# Designing a minibinder against the copper chaperone PCu(A)C

An arginine stands out at this site on PCu(A)C, a copper chaperone from an unclassified Bordetella. It rises from a strand, with aromatic residues, methionines and proline-bearing loops nearby. The binder is a 73-residue miniprotein that approaches with two helices and their connecting loop. All structures and outcomes here are computed, and none comes from an experiment.

Target sequence (possibly one domain of the protein): MKQAIMLAGLLALPAAAAYAQGGGMPGMSPSATMHDMAPSQASAAPENVSIQGCWIRLLPGGAPSAGYFTVENSGNEPVSLVGVHTDAFGMAMLHQTRKDSKGMMGMSPVSDVPVPPKGRLAFAPGGYHVMLEKPTRPLHAGDKVALTLRLGGNRMLRTQCEARSPASAAK

Starting binder: SLEALKEEYEKIEAIVLRAIPAYEDLERNGKVPESMLDKEVDGISILEFFLMLDRLDMLAAEIEALEEAEANN

Folding the sequences together gives this model.
């Protein structure tokens, strides 16, 4: 029941194309933009960083939803997650659950989530998550939601996440 | 033990299921809490609610793993 494999953030396009990914676009020329294949993004997705297993714990009403996934860095240099965006929610933010200075569990935004070279980092319940609030459209279990992760160096990764009911559903 | 985990899951789930309609009512009435730490809905702060959801997800995964291990015996 895990989410679909990500559409890899190597896709590059500046327009709000209907698909988050263009066809297999070479990085040489953006001329294929006129034919739905040319990327003209200011930055390319990193070849050595991918996102796997993205899902959203979807809650109704005003309750916050949360996004979870695993980041893999197969490269030789560290990368950092520094932001997140989606058109499915009016607010999206990198967050972490951890103990505060009083020994109580709490949550706080994080501005930089490092992923070591040749390593992986899990966003999972009880730890890192994407805080998601104010849905911009009705969402239901089974829906696919695109998240865009901003990396250091002005790079971006897109992933498709499966929305899931909390509490009553197995993952 | 598997039974203890299921009991904890059911207890927390009952609390969560009771709280969800209260959140729906807040949104329907145009008032979503601004502060996650100091607001309560149905006697539960938004932070507590989020942590309960985390616990449910963690329990579900643990229960599933234990049930799978038993099925493979």

That arginine is the target's R57, and the binder's D54 and D57 both form salt bridges with it. Also on helix 2, F50 rests on a patch that includes the target's M107 and H129, while helix 1 meets the target loop around P60. Swaps always refer to the binder, and each variant is built on and compared with the running best.

## The target loop around P60

Y23->L + I46->F is predicted to be beneficial. On helix 1, tyrosine lay against the target's G62 and A63, whereas leucine meets P60 and A63. On helix 2, F46 keeps isoleucine's contact with the target's P64 and also reaches M107, although the binder's F49 lets go of A63 and F50 of P64. Both new side chains plausibly suit this nonpolar surface, but their effects cannot be separated. Both are carried forward.

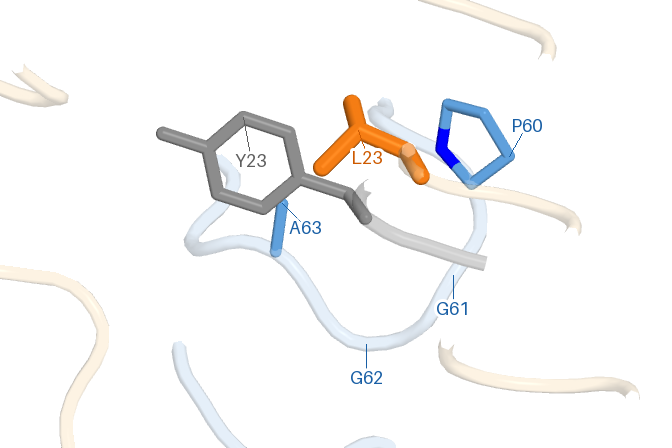
Y23->L beside the target's P60, G61, G62 and A63, with the old side chain gray, the new one orange and target residues blue. These views use one predicted model apiece and draw its polar contacts as dashes; the discussion ignores those that don't recur across predictions.

## Helix 2 across the target's strands

With Y9->F + F50->E, computed binding goes down sharply. Y9, on helix 1, only grazed the target's A167, but F50 covered A66, M107, H129 and M131. The variant cannot be placed reliably, so its contacts are unknown. A carboxylate is costly to bury against nonpolar groups, which makes position 50 the likelier cause.

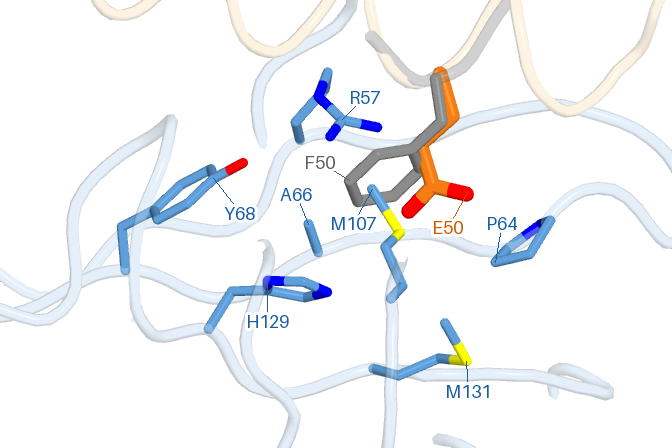
F50->E with the target's A66, M107, H129 and M131.

L53->A + D57->E is predicted to be very harmful. The binder's L53 lay against the target's R57, L59 and P166, with a backbone hydrogen bond to R57. D57 paired with that arginine and touched W55 and P125. Alanine removes bulk and glutamate lengthens the acid, but no dependable pose emerges to show what goes wrong.

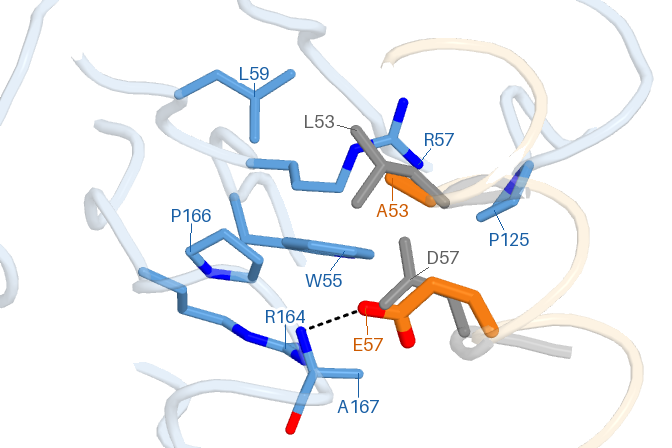
L53->A + D57->E near the target's W55, R57, L59 and P166.

E27->D + L51->S + D54->N + D57->M underperforms badly in silico, and its placement is uncertain. The binder's E27 had hydrogen-bonded to the target's G61 backbone, and L51 had covered M105. D54 had bonded to the target's R57, Y68 and G126 backbone. Neutralizing both acids that face R57 plausibly matters, though the shorter acid at 27 and the small polar serine could contribute too.

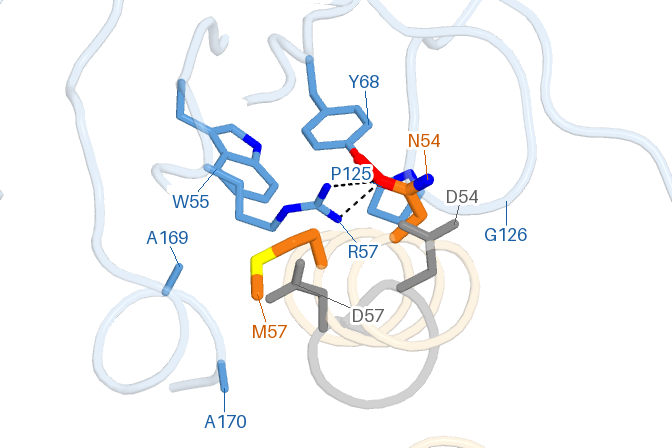
D54->N + D57->M around the target's R57, Y68, P125 and G126.

The modelled interface deteriorates with V32->P + M36->P + L53->A + A60->R. In the binder's loop, position 32 loses the target's G61, and position 36 trades P64 for a faint touch on E133. A53 holds the target's R57 but not L59 or P166, and R60 merely brushes P166. The pose shifts, perhaps because the prolines restrict the loop's shape.

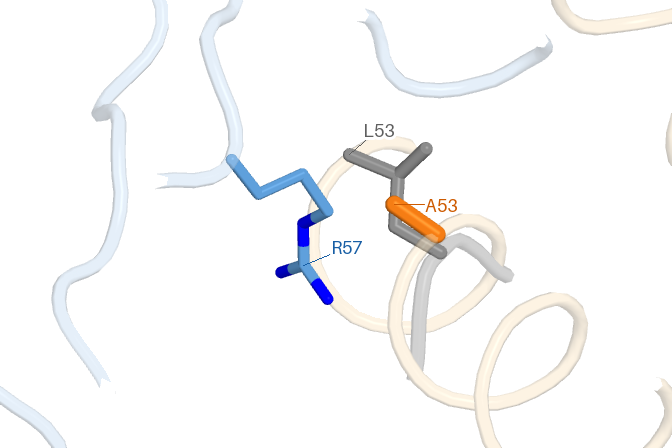
L53->A at the target's R57, with the old binder overlaid on the new pose.

For K6->R + L17->E + F46->H + L53->A, computed binding drops steeply. Positions 6 and 17 on helix 1 have no lasting target contact before or after. H46 moves from the target's P64 and M107 to G62 and A63, A53 gives up P166, and the binder's F50 exchanges M131 for P64. The more polar histidine may cover this patch poorly, or the new charge at 17 may disturb the binder's own packing.

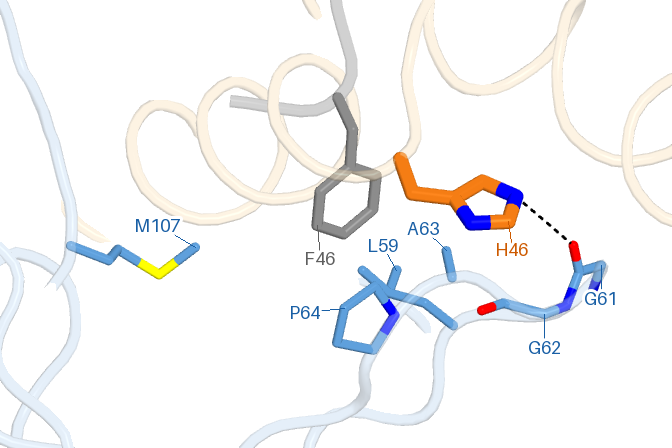
F46->H among the target's G62, A63, P64 and M107.

F50->E + L53->A is predicted to be strongly deleterious, and the binder finds no convincing placement. The phenylalanine had covered the patch around the target's M107, and the leucine had reached L59 and P166. Together the swaps strip much of the hydrophobic surface from this stretch of helix 2.

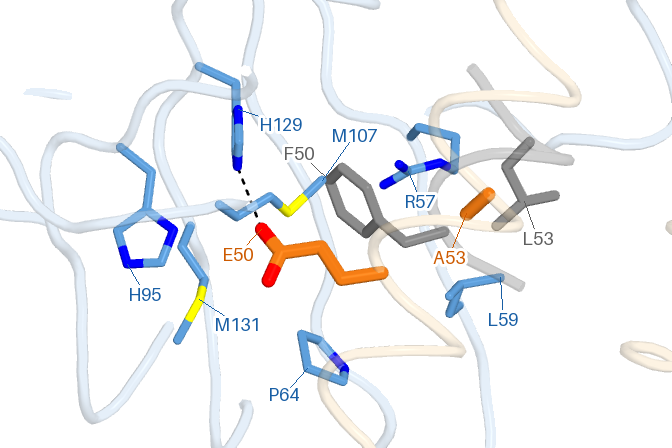
F50->E + L53->A near the target's R57, L59, M107 and H129.

## The binder's loop and its flanking helices

Computed binding goes down with E27->L + V32->L. L27 spreads over the target's G61, G62 and A63 but cannot make glutamate's hydrogen bond to the G61 backbone. L32 loses valine's contact with G61, while the binder's L37 gains M107. Glycine leaves its backbone exposed, so a polar partner may suit this loop better than extra hydrocarbon.

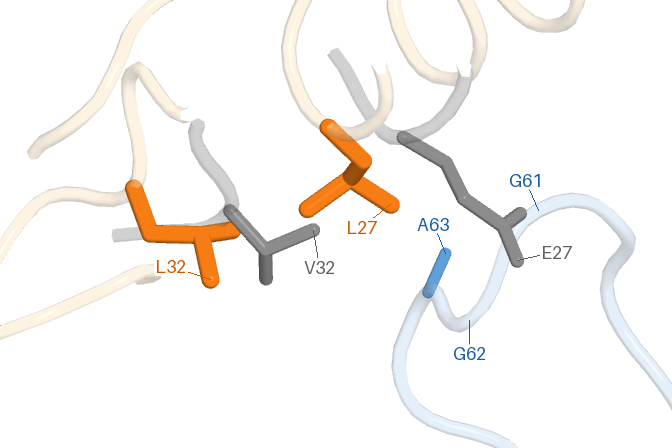
E27->L + V32->L by the target's G61, G62 and A63, with the old binder superimposed on the new pose.

L23->V + L26->K + E27->K + D54->N causes a large decline in the modelled interface. The binder adopts a different pose, in which V23 no longer reaches the target's P60 or A63 and position 26 still has no steady partner. K27 abandons G61 for a salt bridge with the target's E133. N54 retains the bond to the G126 backbone but loses R57, Y68 and P125. The new ion pair apparently cannot make up for these losses.

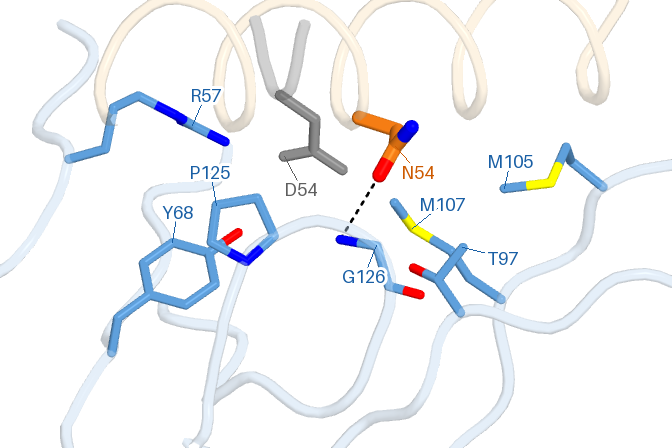
D54->N with the target's R57, Y68, P125 and G126.

V32->H + M36->Y + L47->N + L51->K is predicted to be highly harmful. The new loop residues lose the target's G61 and P64, and the binder docks differently. L47 had lain on the target's G106 and M107, whereas N47 touches M104 and bonds to the M105 backbone. K51 still meets M105 and adds a bond to the G103 backbone. Such hydrogen bonds seem a poor substitute for leucines against a methionine-rich surface.

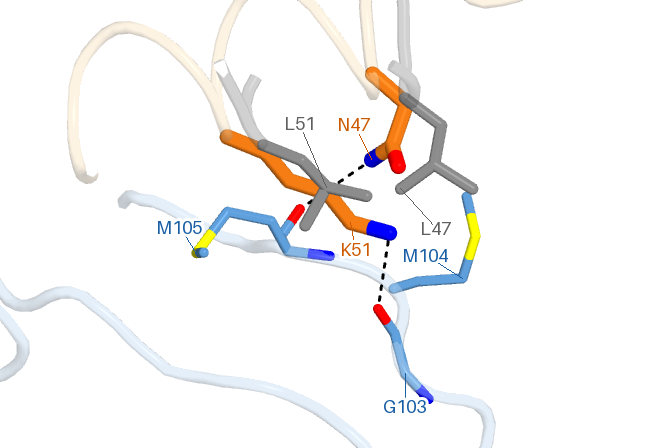
L47->N + L51->K beside the target's G103, M104 and M105, with the old binder laid over the new pose.

## The target's R57 and C-terminal tail

A19->Q + L53->A outperforms the running best in silico. Position 19 on helix 1 has no steady target contact with either side chain. A53 keeps its backbone bond and contact with the target's R57 while releasing L59 and P166. Elsewhere, the binder's E27 gains the target's P60, F46 gains G62, and S35 bonds to the G62 backbone, while contacts from L23 to A63, M36 to P64 and L47 to G106 disappear.

Both swaps are kept. The earlier losing variants with L53->A all changed other contacting residues too, so alanine appears tolerable in the right company. Which swap brings the gain is unresolved.

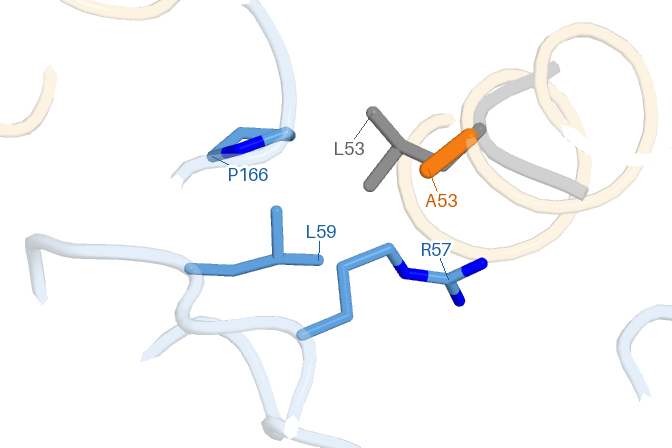
L53->A next to the target's R57, L59 and P166.

The modelled interface improves with Y9->F + D25->E + K39->T + D57->E. The pose shifts, and F9, previously without a steady contact, lies along the target's A167, S168 and A169. The binder's E13 now hydrogen-bonds to S168 and the A169 backbone. E57 gives up the salt bridge but lies against the target's W55, R57, P125 and A167, bonding to the A167 backbone. Positions 25 and 39 still have no steady partner.

Engaging the tail probably explains the gain, and all four swaps are carried forward. The running best now includes both A53 and E57, a pair that fared badly earlier, and the contacts do not explain that reversal.

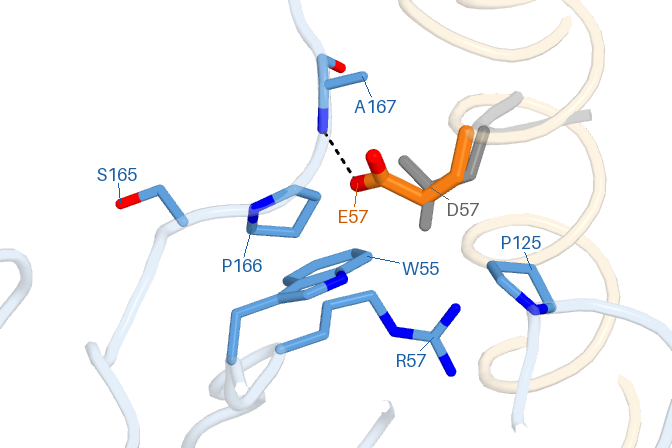
D57->E among the target's W55, R57, P125 and A167.

I20->V + F49->L is predicted to be deleterious. On helix 1, valine keeps the target's P60 but loses P166, and on helix 2, leucine keeps L59 but loses A63. The pose moves, and the binder's E13 drops its hydrogen bond to S168. The smaller side chains may be unable to span these nonpolar surfaces.

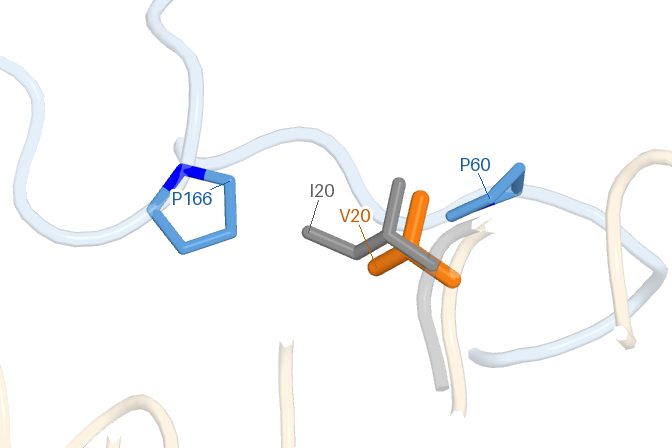
I20->V with the target's P60 and P166.

## The patch from L59 to H129

With I20->V + F50->E, computed binding falls heavily. I20 had bridged the target's P60 and P166, and F50 had covered P64, A66, M107 and H129. No trustworthy pose remains. Valine removes only a methyl group, so the charge at 50 is the stronger suspect.

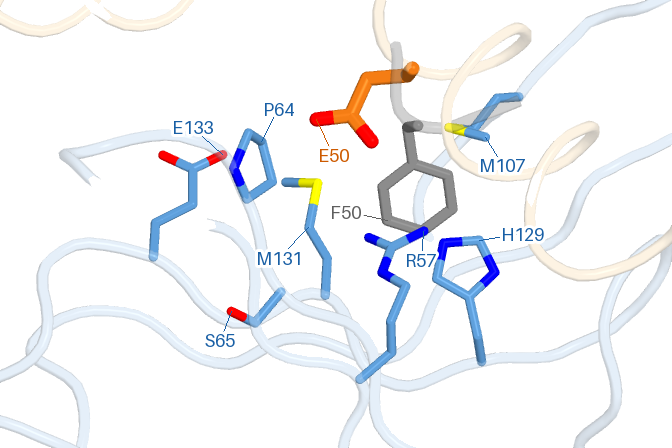
F50->E near the target's P64, M107 and H129.

L23->Y + F46->Y + F49->V + E57->D underperforms by a wide margin in silico. Y23 moves from the target's P60 to A63, Y46 holds P64 but loses G62 and A63, and V49 leaves both L59 and A63. D57 regains the salt bridge with the target's R57 but loses A167. In the shifted pose, the binder's F9 and E13 also lose part of their hold on the tail, which the restored salt bridge apparently does not offset.

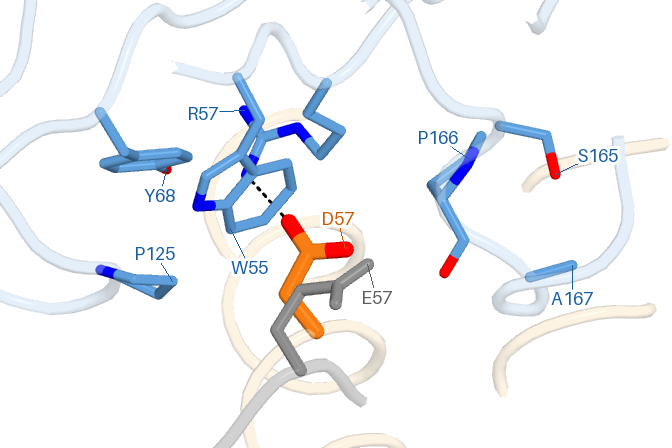
E57->D by the target's W55, R57, P125 and A167.

K6->R + F50->E is predicted to be severely harmful, leaving the binder's placement in doubt. K6 had no stable target contact and arginine preserves its charge. That points to the loss of the ring over the target's M107 and H129, though F50->E is not tested alone.

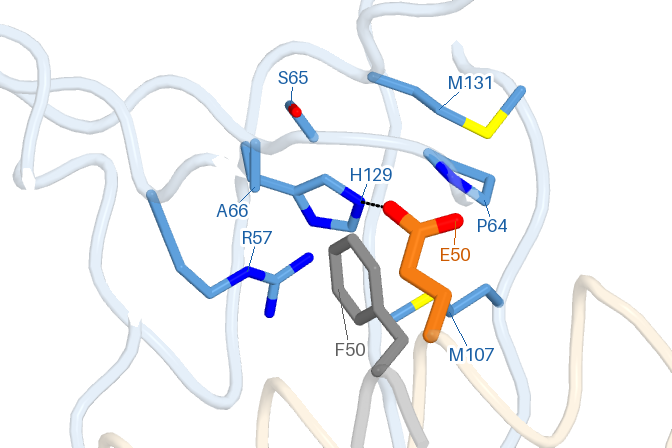
F50->E with the target's P64, A66, M107 and H129.

The modelled interface deteriorates greatly with F49->L + F50->E. L49 only skims the target's L59 and A63. E50 hydrogen-bonds to H129 and touches M107, but leaves P64 and A66. As the pose shifts, the binder's L51 and D54 gain M107, while I20 loses P166 and S35 loses G62 and E133. Even with a polar partner, glutamate seems unable to replace the aromatic ring.

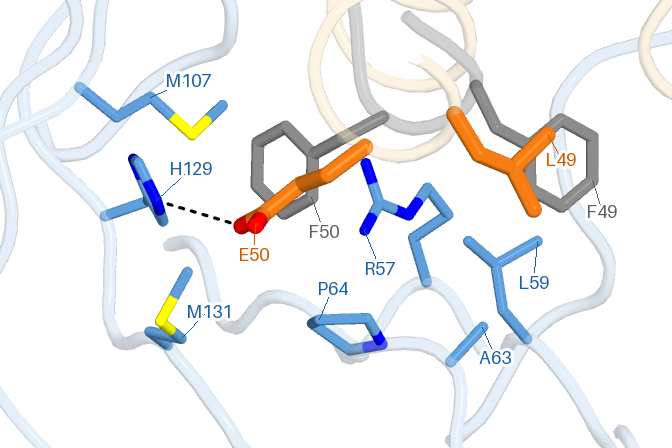
F49->L + F50->E near the target's L59, A63, M107 and H129.

## What the target wants from a binder

The overall best carries Y9->F + A19->Q + Y23->L + D25->E + K39->T + I46->F + L53->A + D57->E. It far outperforms the start in silico, and its interface is predicted with confidence.

Final binder: SLEALKEEFEKIEAIVLRQIPALEELERNGKVPESMLDTEVDGISFLEFFLMADRLEMLAAEIEALEEAEANN

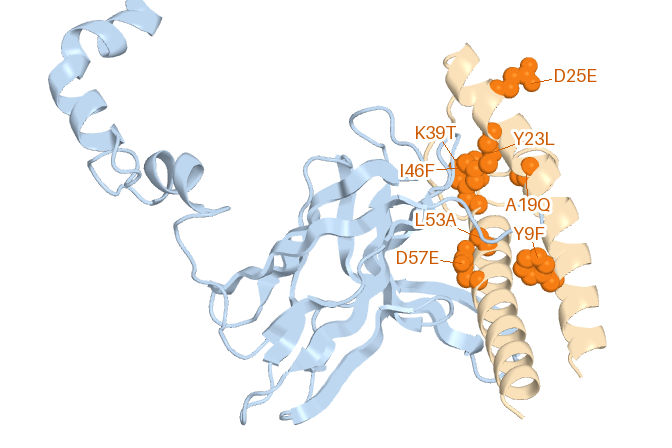
The final complex, with the target pale blue, the binder pale orange and side chains that differ from the start as orange spheres.

Every variant combines swaps, so individual preferences are inferences. The predictions favor a hydrophobic face on helix 2, with F50 over the target's P64, A66, M107 and H129. F46 and F49 cover the target's nearby loop, and L47 and L51 meet its methionines. Beside them, the binder's D54 supplies an acid for the target's R57 and Y68, a small A53 is accommodated, and the longer E57 reaches the A167 backbone.

On helix 1, the predictions favor nonpolar I20 and L23 against the target's P60, a hydrogen-bonding E27 at G61, and F9 with E13 along the tail. They most consistently disfavor glutamate at binder position 50. Neutralizing D54, shrinking I20 or F49, putting polar residues at 46, 47 or 51, and adding loop prolines appear only in variants with lower computed binding, so these are also best avoided.